Tuning a minibinder against a bacterial DUF4265 protein

Our target is a bacterial protein containing a DUF4265 domain, and the sequence here may be just one domain of it.

Target: MSEKLFFELDVEDGYPPVAEESLWVEKLDNSLLRIDNIPFYTKEVSLGDIVSYTIKDGVYYFNSIVKHSDNSTIRVVFLNKTVDIDEIYRSMEKCGCEIEKMSTTFWALSVKTLSDFEKITFKLEELESQLILDFELGKLSFEVEKSLPNT

The site centers on a target strand running from L133 to L137, which carries the acidic D134 and E136. Around it lie the hydrophobic V77, L79 and L131, the charged K43, K81 and E128, a loop bearing E12, D13 and Y15, and the tail that ends at T151.

We begin with a minibinder of 92 residues: MRRLIERDLFFLEVGGRTFLIRRERYADTDDRGRVSYSDRFTPKALDEHGELLARDPPVFDSLDDLRAYIASVLRDAGASEEDIREVYRRIR

Backbone model:
Amino acid sequence: MSEKLFFELDVEDGYPPVAEESLWVEKLDNSLLRIDNIPFYTKEVSLGDIVSYTIKDGVYYFNSIVKHSDNSTIRVVFLNKTVDIDEIYRSMEKCGCEIEKMSTTFWALSVKTLSDFEKITFKLEELESQLILDFELGKLSFEVEKSLPNT
Amino acid sequence: MRRLIERDLFFLEVGGRTFLIRRERYADTDDRGRVSYSDRFTPKALDEHGELLARDPPVFDSLDDLRAYIASVLRDAGASEEDIREVYRRIR
């Protein structure tokens, strides 16, 4: 049975709209957990990270990353509802990302490789330039973090 | 060399308006390896349905300019002086 792991969020000026986020985890040997869904708000972990935790009143709270996965997290907010959002969804999936929807217009993406990250962000930058959406970067893999553009 | 290190989105609700603000944070490394940081802000004013009010969002390099812009949008929309003062309290 899956467990939930709680993350305290840094709420500034009413955002994010919640003070905690919970993620599904897979319980591993020796009190370690593997992150099993894509974060919508926390910037501390990505899908597949192996983490330690503390327990308070029977609730698991994030402590630290023990082993980083290769996944990077991206979050997308749609600003234009007249476009075919489902077609964009399918297009992004074909680029190799996993997608979880909080709503039709707010998505979390997980990307496993640098190559897929570059393809996905190229598409997101094009859509952003058309004011269809905007996006943020969550926790990035080491390889992806080193690849971010210089200007 | 100036390198992007963070790209974050924030929603701000003030004066009856909603803004989606993108902050891009850059690390700039000088010839001696010293690192400094700078931010770039792109505010997008949204209507009640979450869609853009303007097609050409401005870009600012300072919180002061960002605050002044948001205040100007609210003032043009008839926001109260209290709402305008709230901008300066919250975006700090």
């Amino acid at each position: 049975m899956s467990e939930k792991l709680f993350f305290e969020l840094d709420v500034e000026d009413g955002y994010p709209p919640v003070a905690e986020e919970s993620l599904w985890v897979e319980k591993l040997d020796n009190s370690l957990l593997r992150i099993d869904n894509i974060p919508f708000y926390t910037k501390e972990v990505s899908l597949g990270d192996i983490v330690s935790y503390t327990i308070k009143d029977g609730v698991y709270y994030f402590n630290s990353i023990v082993k980083h996965s290769d996944n990077s997290t991206i979050r997308v907010v749609f600003l234009n509802k007249t476009v075919d959002i489902d077609e964009i969804y399918r297009s992004m999936e074909k680029c190799g990302c996993e997608i979880e929807k909080m709503s039709t217009t707010f998505w979390a993406l997980s990307v496993k490789t640098l190559s897929d990250f570059e393809k996905i962000t190229f598409k997101l930058e094009e859509l952003e330039s058309q004011l269809i959406l905007d996006f943020e970067l969550g926790k990035l893999s080491f390889e992806v973090e080193k690849s971010l553009p210089n200007t | 060399m100036r390198r992007l290190i963070e790209r974050d989105l924030f929603f701000l609700e003030v004066g009856g308006r909603t803004f989606l603000i993108r902050r891009e944070r850059y690390a700039d490394t000088d010839d001696r390896g010293r690192v400094s940081y700078s931010d770039r802000f792109t505010p997008k004013a949204l209507d009640e349905h979450g869609e853009l009010l303007a097609r050409d969002p401005p870009v600012f390099d300072s919180l002061d300019d960002l605050r002044a812009y948001i205040a100007s949008v609210l003032r043009d929309a008839g926001a109260s002086e209290e709402d305008i003062r709230e901008v300066y309290r919250r975006i700090r």

Nothing here has been made or tested, so every structure and binding effect is a prediction. Each step applies mutations to the incumbent, the best binder so far, and compares the two.

1. We start with F10R, in the binder's first strand, and E51N, in a loop. F10 only grazes target Y15, as E51 does target L79. The calculation finds little to choose between variant and incumbent, so we keep the starting design. R10 forms salt bridges with target E12 and D13 and rests against Y15, while N51 stays peripheral. Attractive new contacts do not guarantee a net gain.

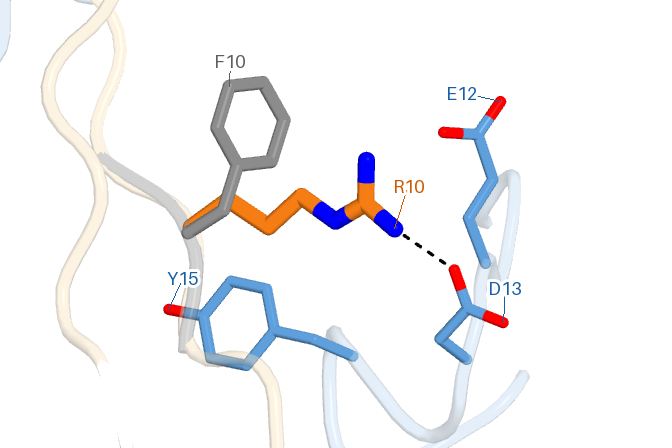
Close-up of F10R by target E12, D13 and Y15, with the old side chain gray, the new one orange and target residues blue. Each close-up shows one of several predicted models, with close polar atoms joined by dashes; the description keeps to bonds found in a majority of the models.

2. Next come R2Q and L20F. R2 hydrogen-bonds to target T151, backbone to backbone, and L20, in the second strand, lies against target L79. Predicted binding is far weaker, and no reliable pose emerges. Phenylalanine may be too bulky here, or the lost positive charge may matter against this acidic target; we cannot separate the two.

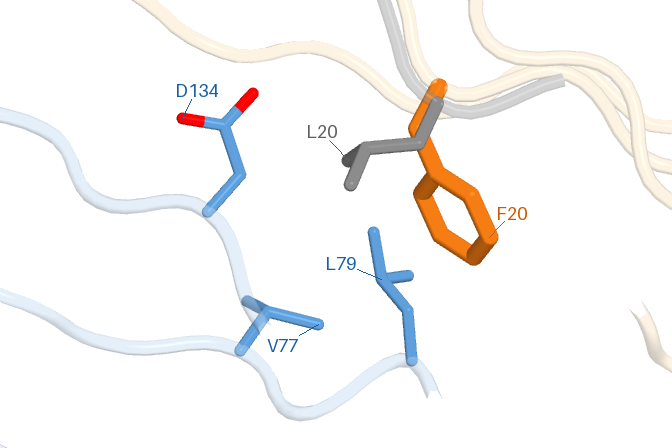
L20F, laid onto the earlier pose, with target V77, L79 and D134.

3. L4T and L12A both alter the first strand. L4 leans on target P149 and shares a backbone hydrogen bond with it, while L12 just brushes target D13. This variant underperforms in silico. A12 still brushes D13, but T4 merely skims target L148, and the binder's M1 and R2 lose their hold on the tail. Leucine's nonpolar bulk may help keep those backbones aligned.

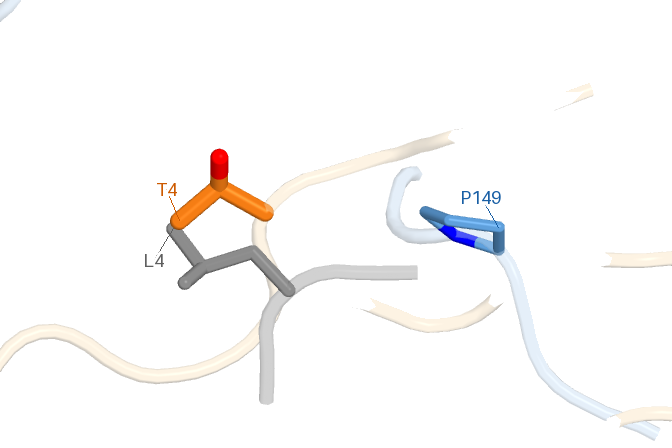
L4T beside target P149.

4. Now we try R7N with E51D. R7 makes a salt bridge with target D134, lies along F135 through L137, and hydrogen-bonds to the backbones of F135 and L137. E51 has only its light touch on target L79. The pair is strongly disfavored by the calculation, which cannot place the binder with confidence. Asparagine lacks arginine's reach and charge, making R7N the likelier cause.

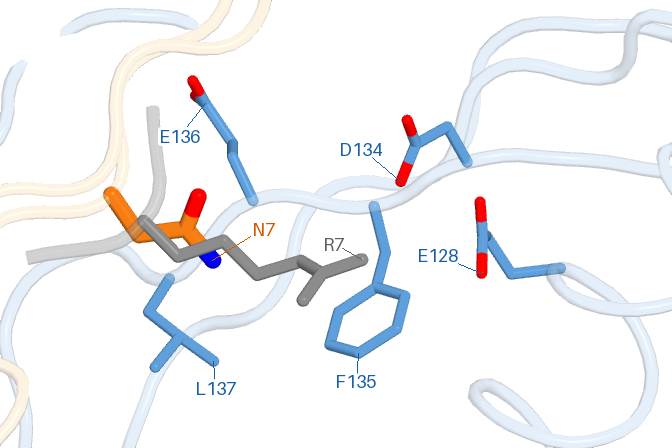
R7N, laid onto the earlier pose, with target E128, D134 and F135 through L137.

5. Here the mutations are R3A and E51K. R3 sits lightly against target E145 and L148 through N150, and E51 is at the edge of target L79. We get a design expected to be a much weaker binder, with no dependable placement. Such faint original contacts do not explain so large a loss.

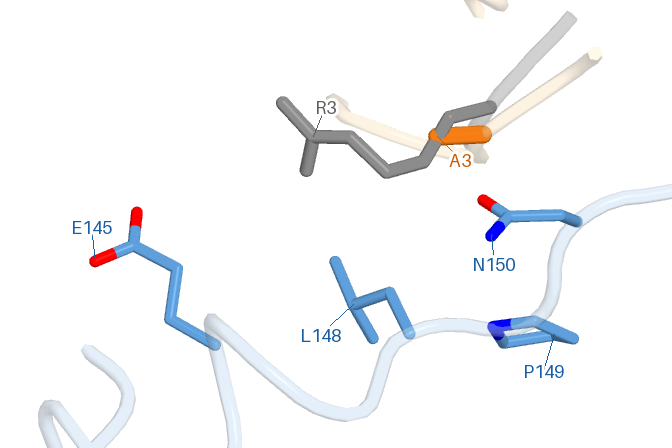
R3A near target E145, L148, P149 and N150.

6. R2L and F10L put leucine at two first-strand positions, where R2 has its backbone bond to target T151 and F10 grazes target Y15. By the score, the result is far inferior, and its pose is uncertain. Leucine can make the same backbone bond, so any harm at position 2 probably involves something else, perhaps charge.

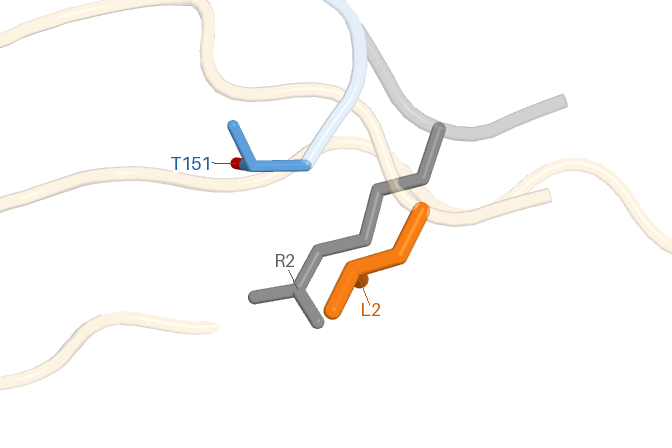
R2L beside target T151.

7. We pair R2E with I5A, changing the residue bonded to target T151 and one that scarcely reaches target L148. The calculation heavily disfavors this variant and settles on no trustworthy complex. Reversing a charge near an acidic surface could be costly, and so could replacing isoleucine, which suits a strand, with alanine.

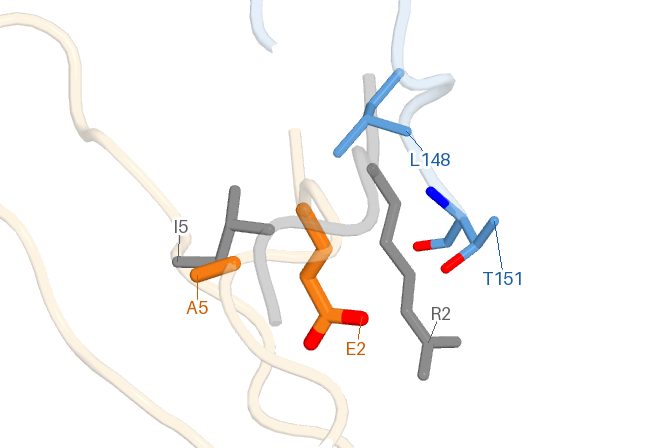
R2E and I5A with target L148 and T151.

8. This step combines F10R and H49D. F10 is in slight contact with target Y15, and H49, in a loop, hydrogen-bonds through its backbone to target K81. Predicted binding is stronger, and both mutations enter the incumbent. R10 bridges to target E12 and D13 and lies against Y15, D49 keeps the backbone bond, and binder L20 now also meets target V77. An acid near K81 plausibly helps. Since F10R gave no net gain alongside E51N, we cannot credit the arginine alone.

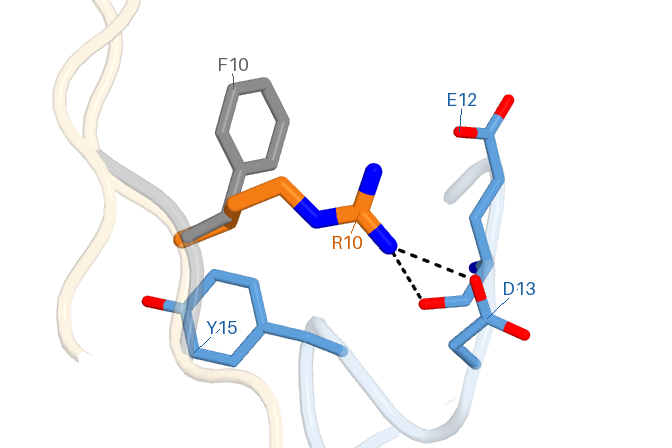
F10R with target E12, D13 and Y15.

9. Consider M1A and R22P. M1 rests on target N150, and R22, in the second strand, forms salt bridges with target E128 and D134. The variant underperforms badly in silico. A1 only skims target T151, and P22 touches D134 without any charge pairing. Binder R7 switches from D134 to E128, which binder K44 lets go. Proline probably upsets both the charge network and the strand, since it has no backbone NH to donate.

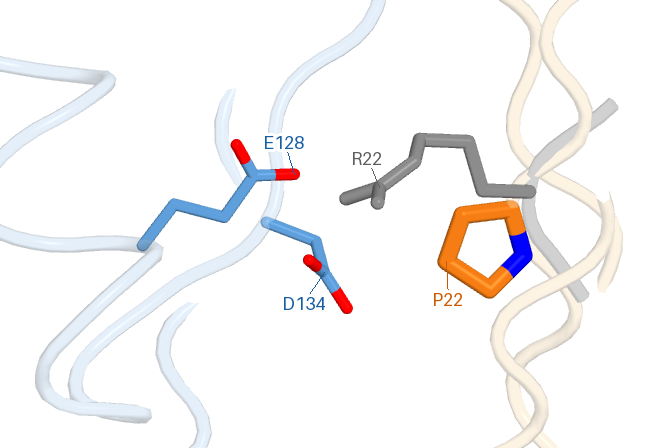
R22P with target E128 and D134.

10. With I5L and R7D, we change a marginal neighbor of target L148 and the arginine that follows the target strand from D134 to L137. The design is expected to bind much more weakly. Its pose shifts: L5 has no steady contact, D7 hardly reaches target K43 and E136, and the backbone bonds to the tail disappear. Binder R23 and R25 find target E12, evidently without compensating. Aspartate is probably repelled by the acids that welcomed arginine.

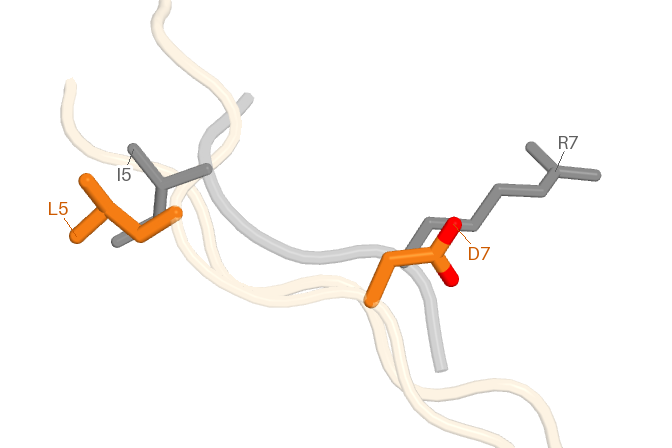
R7D and I5L, with the old binder laid onto the new pose and no target residue near enough to draw.

11. Next are D8T and E13P in the first strand. Binder D8 forms a salt bridge with target K43 but sits near the like-charged E136, and binder E13 has no lasting target contact. Predicted binding is essentially unchanged, and the incumbent stays. T8 lightly touches K43 and E136, P13 brushes target D13, and binder L20 slips off target V77. Losing an attraction and a repulsion together may roughly cancel.

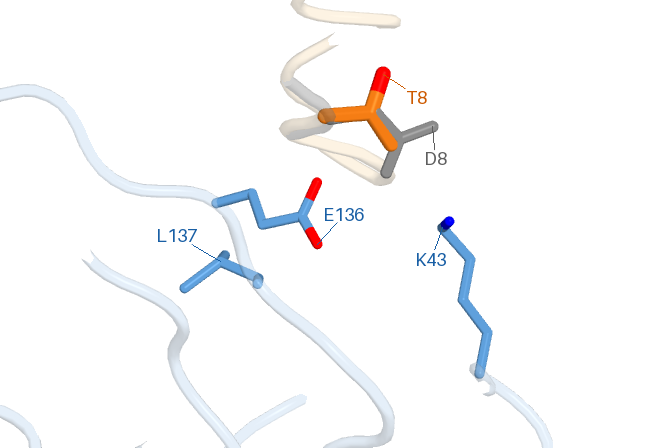
D8T with target K43, E136 and L137.

12. R7Q comes with the loop mutation A54V. R7 holds target D134 and its strand, whereas A54 just reaches target L131. The outcome is markedly inferior by the score. In a shifted pose, Q7 retains only a backbone bond, to target K43, V54 has no stable contact, and the bonds to the tail are gone. A neutral amide seems unable to replace arginine here.

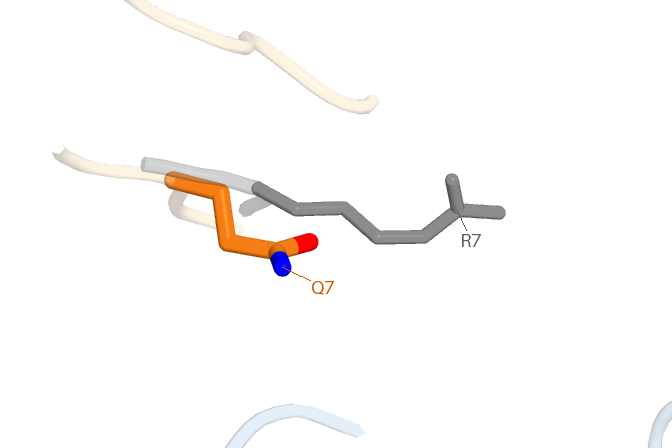
R7Q, with the old binder laid onto the new pose and no target residue close enough to appear.

13. R7M and R22Q replace arginines that both pair with target D134, with R22 also reaching target E128. Predicted binding falls sharply, and no convincing pose remains. Methionine offers length and glutamine offers hydrogen bonds, but neither carries the positive charge this acidic patch appears to need.

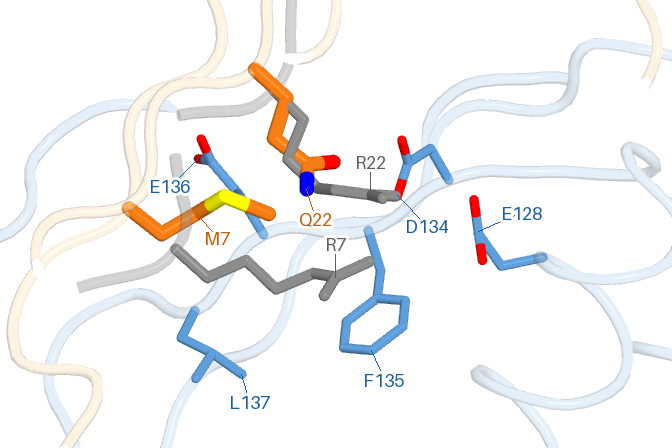
R7M and R22Q, laid onto the earlier pose, with target E128, D134 and F135 through L137.

14. We turn to I5L with K44Y. I5 grazes target L148, and K44, in the third strand, makes salt bridges with target E128 and D134. These mutations are strongly disfavored by the calculation. The binder shifts, Y44 settles against target L79 and L131, L5 makes no consistent contact, and the backbone bonds to the tail break. Hydrophobic contact may be a poor trade for lysine's charge, though I5L could share the blame.

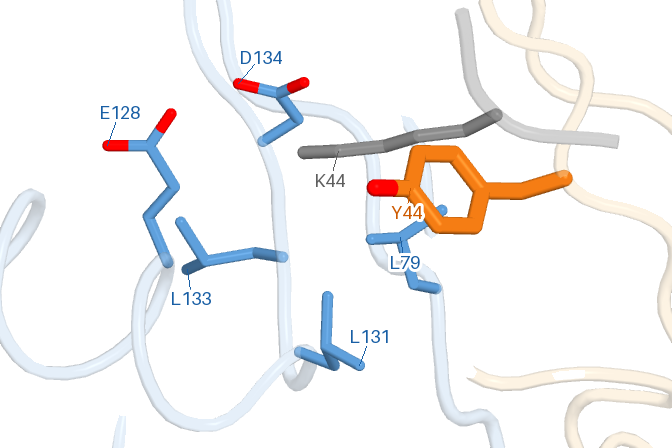
K44Y with target L79, E128, L131, L133 and D134.

15. Now take R2Q and L9Q. R2 lies against target T151 and bonds to it through the backbone. L9 nestles among target V77, D134, F135 and E136, with a backbone hydrogen bond to E136. In silico the variant underperforms severely, leaving its placement unresolved. A polar amide probably suits L9's niche poorly, but R2Q also accompanied a large loss in step 2.

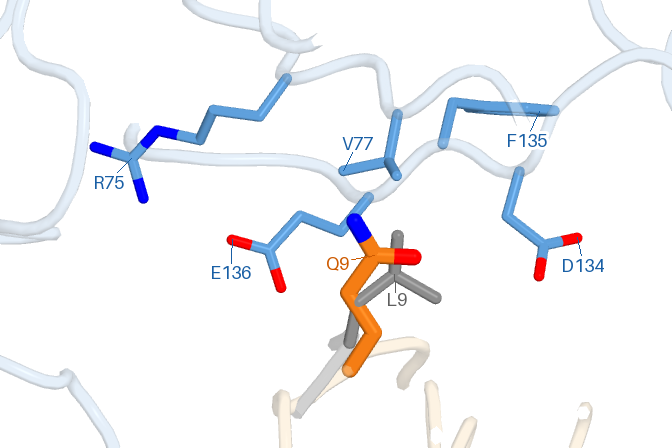
L9Q with target R75, V77, D134, F135 and E136.

16. The mutations here are R10K and L46H. R10 pairs with target E12 and D13 and rests on Y15, while L46, in the third strand, presses against target L79. This design is expected to be a weaker binder. K10 keeps D13 and Y15 but misses E12, and H46 hardly meets L79. Binder L20 loses target V77, and D49 its bond to target K81. Arginine's broader charged group and leucine's nonpolar surface may both matter.

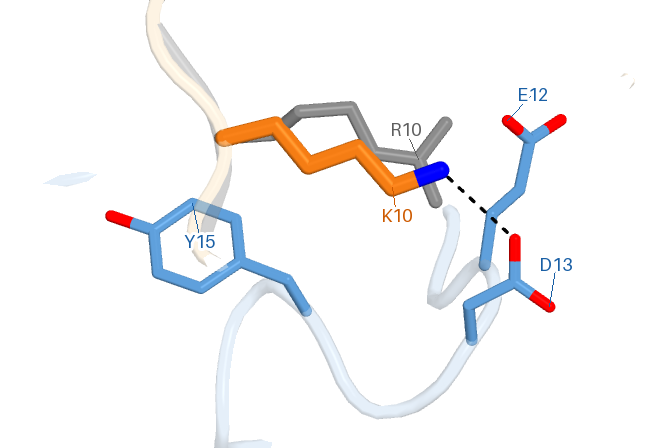
R10K with target E12, D13 and Y15.

17. We combine D8T with the loop mutation P57I. D8 sits between the attraction of target K43 and the repulsion of target E136, and P57 lies against target L131. The variant outperforms the incumbent in silico and takes its place. T8 rests against K43, with the like-charge conflict gone, and I57 keeps the contact with L131. Isoleucine may fit that hydrophobic surface better, although neither mutation is tried alone.

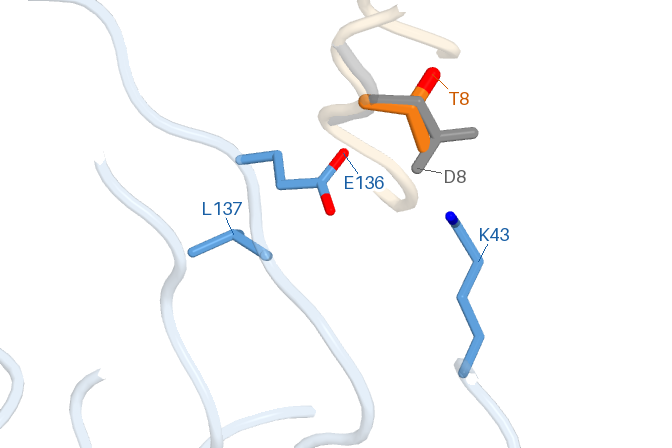
D8T beside target K43, E136 and L137.

The best design overall comes from step 17 and carries D8T, F10R, H49D and P57I. Its modelled interface is confident, and its predicted binding is stronger than that of the starting design.

Final binder: MRRLIERTLRFLEVGGRTFLIRRERYADTDDRGRVSYSDRFTPKALDEDGELLARDIPVFDSLDDLRAYIASVLRDAGASEEDIREVYRRIR

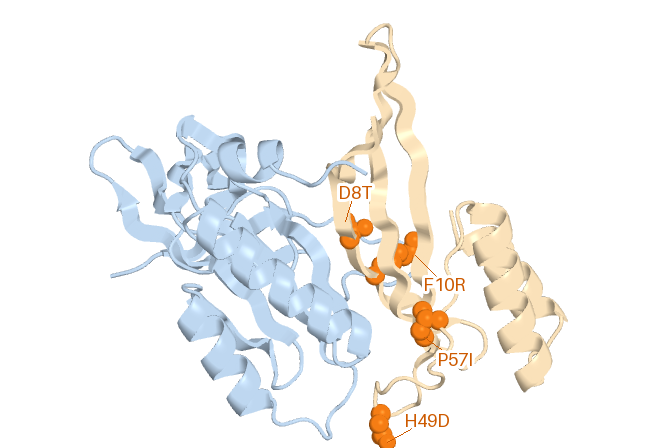
The final complex, with the target pale blue, the binder pale orange and side chains that differ from the start as orange spheres.

So what does this target want? Mutations always come in pairs here, so preferences at single positions are inferences. Above all, the predictions favor positive charge facing target E128 and D134, supplied by binder R7, R22 and K44, with R7 also bonding to the backbone of the target strand. They favor arginine at binder position 10, by target D13 and Y15, with binder R90 also engaging D13.

Beside these charges, the predictions favor hydrophobic side chains: binder L9, F11, L20 and L46 over target V77 and L79, and binder L52 and I57 against target L131. At the edges, the preferred combination has threonine at binder position 8, by target K43, and aspartate at 49, by target K81. The binder's opening residues, M1 through I5, are best left intact along the target's tail, even where their contacts look slight.

The calculations argue against neutralizing or reversing the central positive charges, removing R2, putting proline at position 22, or making the contacting leucines polar. They also give little reason to accept a new salt bridge or hydrophobic contact at the cost of the backbone bonds to the tail.